How does a binder grip a surface where greasy side chains sit among charges of both signs? This site on a thioesterase offers exposed leucine, tryptophan and proline beside glutamates, lysine and arginines, and burying a charge without a partner costs energy.

Target: MSPRKSTTQAKLAEAPVANEATGTADATSKGGSDAALFVATLDVRWRDLDAFNHVNNANYLTYLEEARLQWLKGVREWFSETAMPVLAASTLNYRQSIAWPASLHIELRRERLGNSSITLAHRIVDADDTSRLYCDGHVVLVWMNPITGKPVSLPEAIRVAANEHKSD

Starting nanobody, numbered sequentially rather than by an antibody scheme: QVQLVQSGGGLVQAGGSLRLSCAASVRVSSLLSIGWYRQAPGKQRELVADIFRTGTTLYADSGKGRFTISRDNAKNTVYLQMNRLKPEDTAVYYCHAIGYNGLYGQAWGQGTQVTVSS

Co-folded model of the target and the binder:
């Protein structure tokens, strides 16, 4: 199902709150605060490097987008013609440069679950040495109706998946 | 607009093989992901296989070990090699791509019928 070319301007109706301490879930969810929701694996490509033999900072966003898609594609009915996820906010802290070659684990954790949004905490670590932290931060996804341009309630499948502790 | 043109498919006996092709109107190496879904009569569309820009592949359990997705950047084409086909693989197969700039940039192919006779 393809979004139309008609532009949908995302308007966040929900406050972007990034700093719920201690993995505190929202008021309706408790459990999943300490385990990764999903761990994506991907390899750094030579074309991702800048002139200093480091992954270009913009490509961190691309890695994170791929990680989210890996998770979402495992969720049946993660989108529809009237409910499509959009990235509403992104925060990245660049901790260490990534050189080629490297394999990455991208850990996604549910930080907050709103009515139309999910905040995913992320960490990019080396797949062979998970103590090597390259980047951390969070993203806010909002499900929007692309026709009306307004937020919609999270698909039930997303709400269920966000409350599971699975390694897929 | 990304356009996906599918080819391949058809009728095959159980145990046989087919290769599905999906040609893109843009460089396939620029797509965030491209792959295959299928829909059997009365069922919802389900993921079959996907290949991401980085080369990472994802396979549904139903085809794992029998299906192989591959990408030919020179031809802007993605292939799904399906071996040891079973009657349960009978479905319309749809190519699906997600563009480099996020989820708004999706495209679906027109669908191709795969029928596996016992």
């Amino acid at each position: 199902m393809s979004p139309r070319k008609s532009t949908t301007q995302a308007k966040l109706a929900e406050a972007p709150v990034a700093n719920e301490a201690t993995g505190t879930a929202d008021a309706t969810s408790k459990g999943g605060s300490d385990a990764a929701l999903f761990v994506a694996t991907l390899d750094v490509r030579w074309r991702d490097l800048d002139a200093f033999n480091h992954v270009n900072n913009a490509n961190y966003l691309t890695y994170l987008e791929e990680a989210r898609l890996q998770w979402l594609k495992g969720v049946r009915e993660w989108f529809s013609e009237t409910a499509m996820p959009v990235l509403a906010a992104s925060t990245l802290n660049y901790r260490q440069s990534i050189a080629w070659p490297a394999s990455l684990h991208i850990e996604l954790r549910r930080e907050r679950l709103g009515n139309s949004s999910i905040t995913l905490a992320h960490r990019i670590v080396d797949a062979d040495d998970t103590s090597r932290l390259y980047c951390d931060g969070h993203v806010v996804l909002v499900w929007m109706n692309p026709i009306t341009g307004k937020p919609v309630s999270l698909p039930e499948a997303i709400r269920v998946a966000a409350n599971e502790h699975k390694s897929d | 607009q990304v356009q996906l043109v599918q080819s391949g498919g058809g009728l095959v006996q159980a145990g046989g093989s087919l290769r599905l092709s999906c040609a893109a109107s843009v460089r396939v190496s620029s797509l965030l992901s491209i792959g295959w879904y299928r829909q059997a009569p009365g069922k919802q569309r389900e993921l079959v296989a996907d290949i991401f820009r980085t080369g990472t592949t994802l396979y549904a359990d139903s085809g794992k070990g029998r299906f192989t997705i591959s990408r030919d950047n020179a031809k802007n084409t993605v292939y799904l090699q399906m071996n040891r086909l079973k009657p349960e693989d009978t479905a319309v197969y749809y190519c699906h791509a997600i563009g480099y700039n996020g989820l708004y940039g999706q495209a679906w192919g027109q669908g191709t019928q795969v029928t596996v006779s016992s």

Every structure and binding effect here is a computed prediction, not a measurement. Each trial changes the binder and is compared with the best design so far, initially the starting nanobody.

Q: In CDR2, D50 forms a salt bridge with target K73, and F52 lies against target E66, L69, Q70 and K73. What is the expected affinity change for D50L with F52H?

A: A large decrease, with no reliable pose. Losing both a charge partner and a hydrophobic cover for the target helix may be responsible, though their shares are unknown.

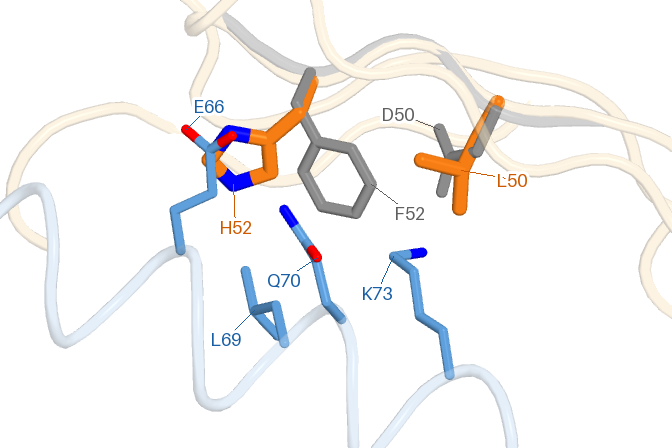
D50L and F52H (old side chains gray, new orange) are overlaid near target E66, L69, Q70 and K73 (blue). Throughout, dashed lines are the polar contacts of just the one model drawn; the text goes by what most predictions agree on, which may be fewer bonds.

Q: L32 in CDR1 rests on target E65, E66 and L69, and Y104 in CDR3 on target V86. Does L32W with Y104V improve, impair or maintain binding?

A: It likely impairs it. W32 loses E66, V104 only grazes target M84, and the binder shifts, breaking hydrogen bonds to target E65 and E77. Tryptophan may be too bulky, valine too short, or both.

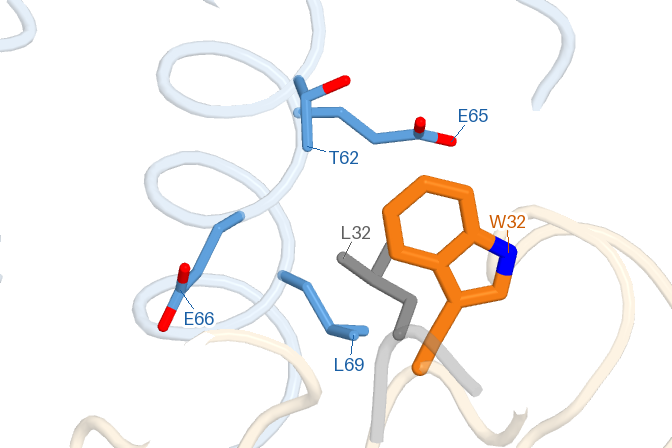
L32W is shown with target T62, E65, E66 and L69.

Q: S29 in CDR1 brushes target R47, while D50 pairs with target K73. Does predicted binding rise after S29W with D50K?

A: No, it falls sharply, and no dependable pose emerges. K50 would face a like charge, a plausible cause, although the tryptophan may contribute.

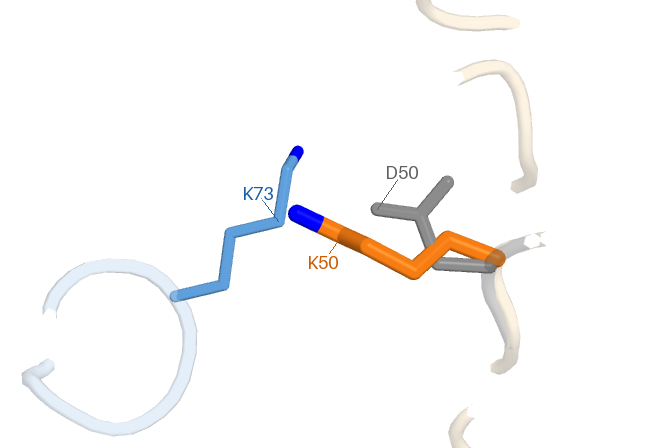
D50K is overlaid beside target K73.

Q: In CDR3, I98 contacts target L69, the G102 backbone hydrogen-bonds to target E65, and Y104 covers target V86. Can I98P, G102L and Y104L together be regarded as beneficial?

A: No, they are predicted to be very detrimental, leaving the pose uncertain. Adding proline and removing glycine both restrict the backbone, which could distort the loop.

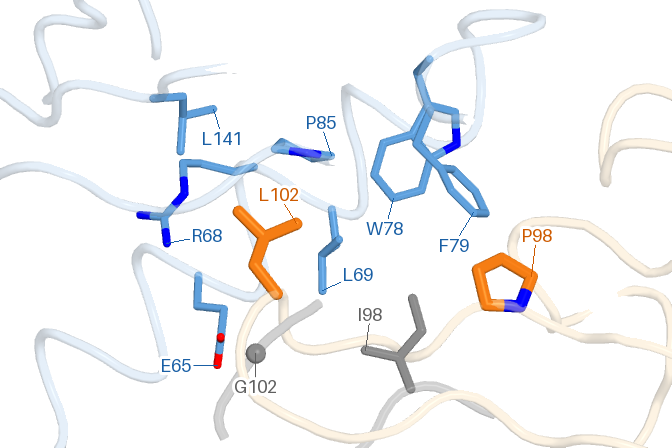
I98P and G102L appear with target E65, L69, W78 and P85.

Q: Y100 in CDR3 just reaches target E65. What is the net effect of Y100R?

A: A predicted gain, and the change is kept. R100 makes no stable target contact, and the G102 hydrogen bond to E65 disappears, so the contacts do not explain the gain.

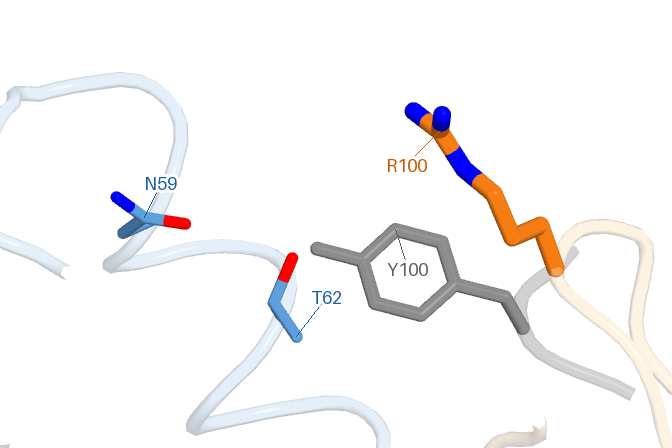
Y100R is shown near target N59 and T62.

Q: D50 pairs with target K73, T57 in CDR2 has no lasting contact, and L103 in CDR3 nestles among target W78, F79, M84 and P85. Could D50L, T57M and L103I together weaken the interaction?

A: Yes, they likely weaken it greatly, and no pose is trustworthy. Removing D50 again coincides with a steep drop, but isoleucine's different branching might also spoil the hydrophobic fit.

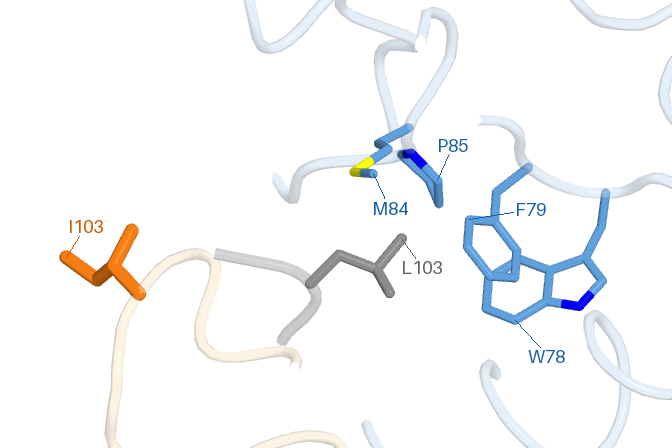
L103I is overlaid among target W78, F79, M84 and P85.

Q: In CDR2, T54 hydrogen-bonds to target E66 and L58 leans on target K73; in CDR3, Y104 contacts target V86. What affinity change is expected from T54S, L58F and Y104W?

A: An increase, and all three are carried forward. S54 keeps its bond to E66 and adds backbone hydrogen bonds with target R45 and E66. W104 spans V86 and target P146, while F58 only skims K73 and G74. Binder S33 also gains a hydrogen bond to K73. A closer CDR2 approach and a broader ring may both help.

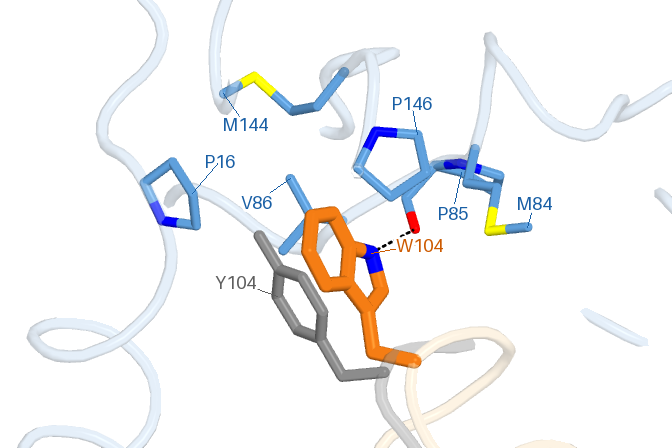
Y104W is shown with target M84, P85, V86 and P146.

Q: S54 hydrogen-bonds with target R45 and E66, and nearby T56 with the backbone of target T41. Does S54P with T56S improve, impair or maintain binding?

A: It likely impairs it severely, with no credible pose. Proline has neither a hydroxyl nor a backbone NH, so it probably cannot sustain serine's hydrogen bonds.

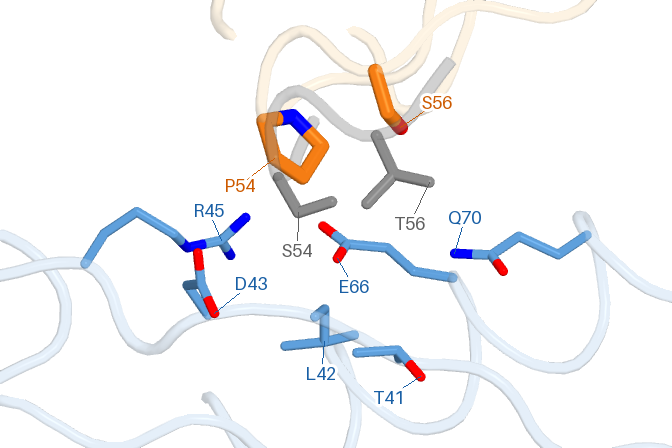
S54P and T56S appear with target T41, L42, R45 and E66.

Q: Does predicted binding rise after T56S alone, at the residue bonded to target T41?

A: No, it stays about flat, and T56 is retained. S56 loses that bond and lightly touches target T41, E66 and Q70. The bond seems dispensable, which points to proline as the previous trial's main problem.

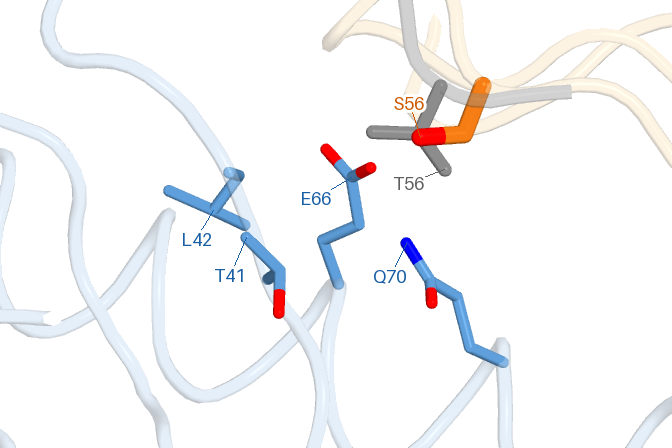
T56S is shown with target T41, L42, E66 and Q70.

Q: In CDR1, S29 now has no persistent contact, and S33 hydrogen-bonds to target K73. Can S29D with S33D be regarded as beneficial?

A: Yes, it is predicted to be beneficial, and both changes stay. D29 forms a salt bridge with target R47 and a backbone hydrogen bond with target R45. D33 rests on target L69 and pairs with K73, which also gains a hydrogen bond from framework Y37. Matching these positive charges plausibly explains the gain, though neither aspartate is tested alone.

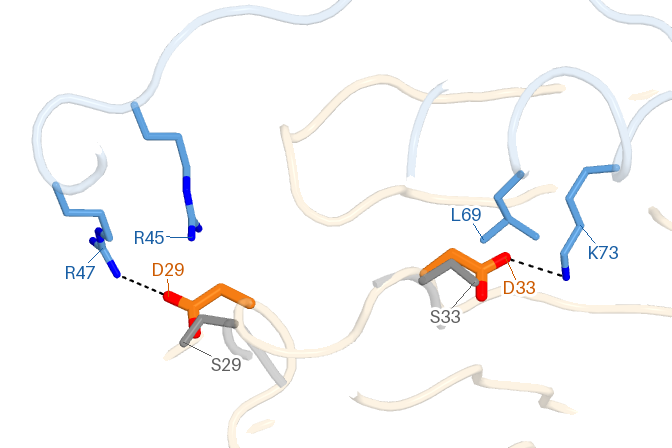
S29D and S33D appear with target R45, R47, L69 and K73.

Q: F52 covers target E66, L69, Q70 and K73. Its neighbor R53 pairs with target D48 and lies against T62 and the like-charged R45. What is the net effect of F52N with R53E?

A: A large predicted loss. The binder adopts a different pose, with N52 at target P151 and E53 against K150 and P151. Giving up the ring and the D48 salt bridge apparently outweighs any relief of repulsion.

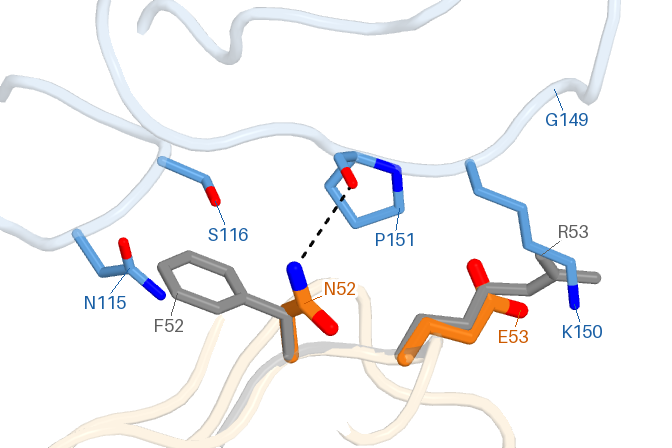
F52N and R53E are overlaid near target G149, K150 and P151.

Q: F58 now makes no consistent target contact. Could F58L weaken the interaction?

A: Unlikely; it should stay similar, and F58 remains. L58 settles against target K73, but the pose shifts and framework Q44 loses a hydrogen bond to target R76. Position 58 seems tolerant.

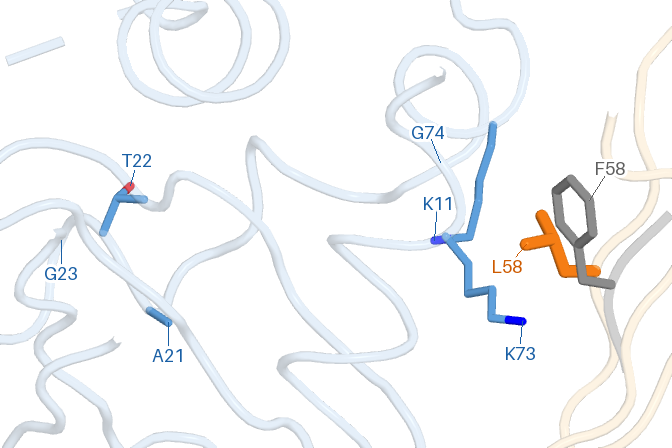
F58L is shown near target K73 and G74.

Q: D33 and F52 both contact target L69 and K73, and L103 sits on target W78 and P85. What affinity change is expected from D33N, F52Y and L103A?

A: A large decrease, without a convincing pose. The changes remove a charge, add a hydroxyl at a packed position and shrink a hydrophobic side chain; any could be responsible.

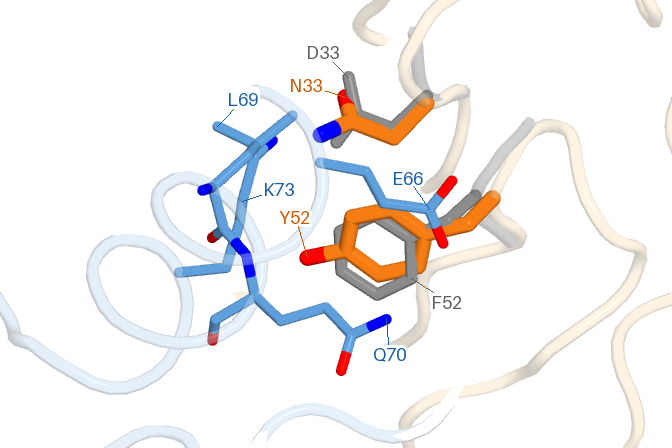
D33N and F52Y are overlaid near target E66, L69, Q70 and K73.

Q: F58 has no regular contact, while W104 covers target M84, V86 and P146. Does F58I with W104F improve, impair or maintain binding?

A: It likely maintains it, and neither change is adopted. The pose shifts and I58 grazes target K73. F104 reaches the same three residues as tryptophan, suggesting that either ring suffices.

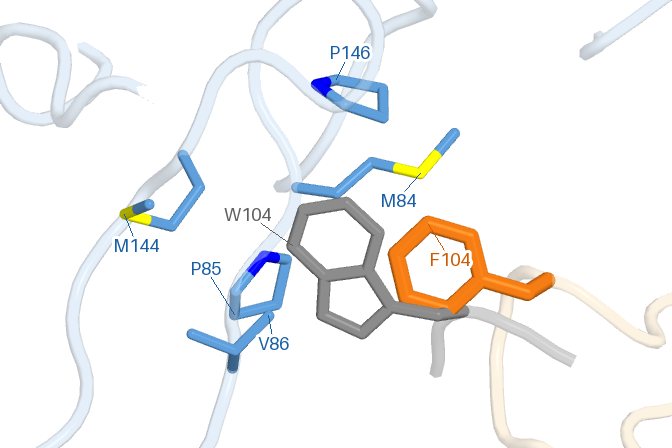
W104F is shown with target M84, V86 and P146.

Q: S54 touches target L42 and hydrogen-bonds to target E66 through both side chain and backbone, while F58 lacks a firm contact. Does predicted binding rise after S54T with F58L?

A: No, it falls steeply. T54 keeps the side-chain bond but loses the backbone bond and the L42 contact, and L58 meets target K73. The pose shifts, and D29 loses its bond to target R45. Since F58L alone matters little, threonine's extra methyl probably hinders the close approach that serine allows.

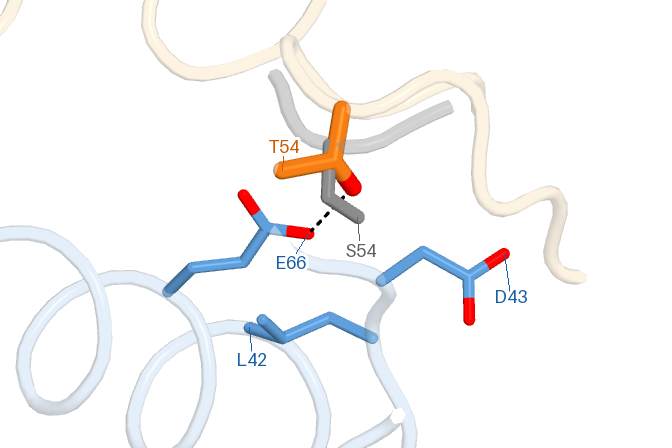
S54T is shown with target L42, D43 and E66.

The best design overall carries S29D, S33D, T54S, L58F, Y100R and Y104W. It is predicted to bind far better than the starting nanobody, with a confidently modelled interface.

Final design: QVQLVQSGGGLVQAGGSLRLSCAASVRVDSLLDIGWYRQAPGKQRELVADIFRSGTTFYADSGKGRFTISRDNAKNTVYLQMNRLKPEDTAVYYCHAIGRNGLWGQAWGQGTQVTVSS

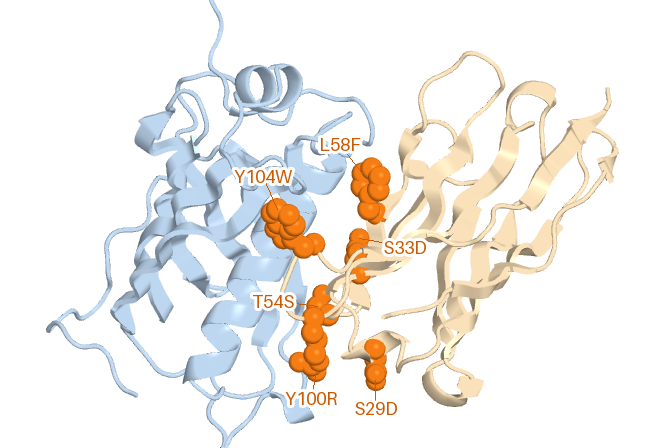
The final complex shows the target in pale blue, the binder in pale orange and the changed side chains as orange spheres.

The predictions favor a binder that answers this target's positive charges with acids: D33 and D50 at target K73, and D29 at target R47. Binder R53 supplies the opposite pairing with target D48. Around target L69 they favor the hydrophobic L32, F52 and I98, with L103 on target W78 and P85 and an aromatic ring at 104 over target M84, V86 and P146. Position 54 does best with serine, small and able to hydrogen-bond to target E66. Arginine is favored at 100 for unclear reasons, while 56 and 58 tolerate the similar side chains tried.

The predictions argue against proline or threonine at 54. They also caution against removing the acid at 50, making 52 more polar or constraining the CDR3 backbone, although those changes appear only in combination with others.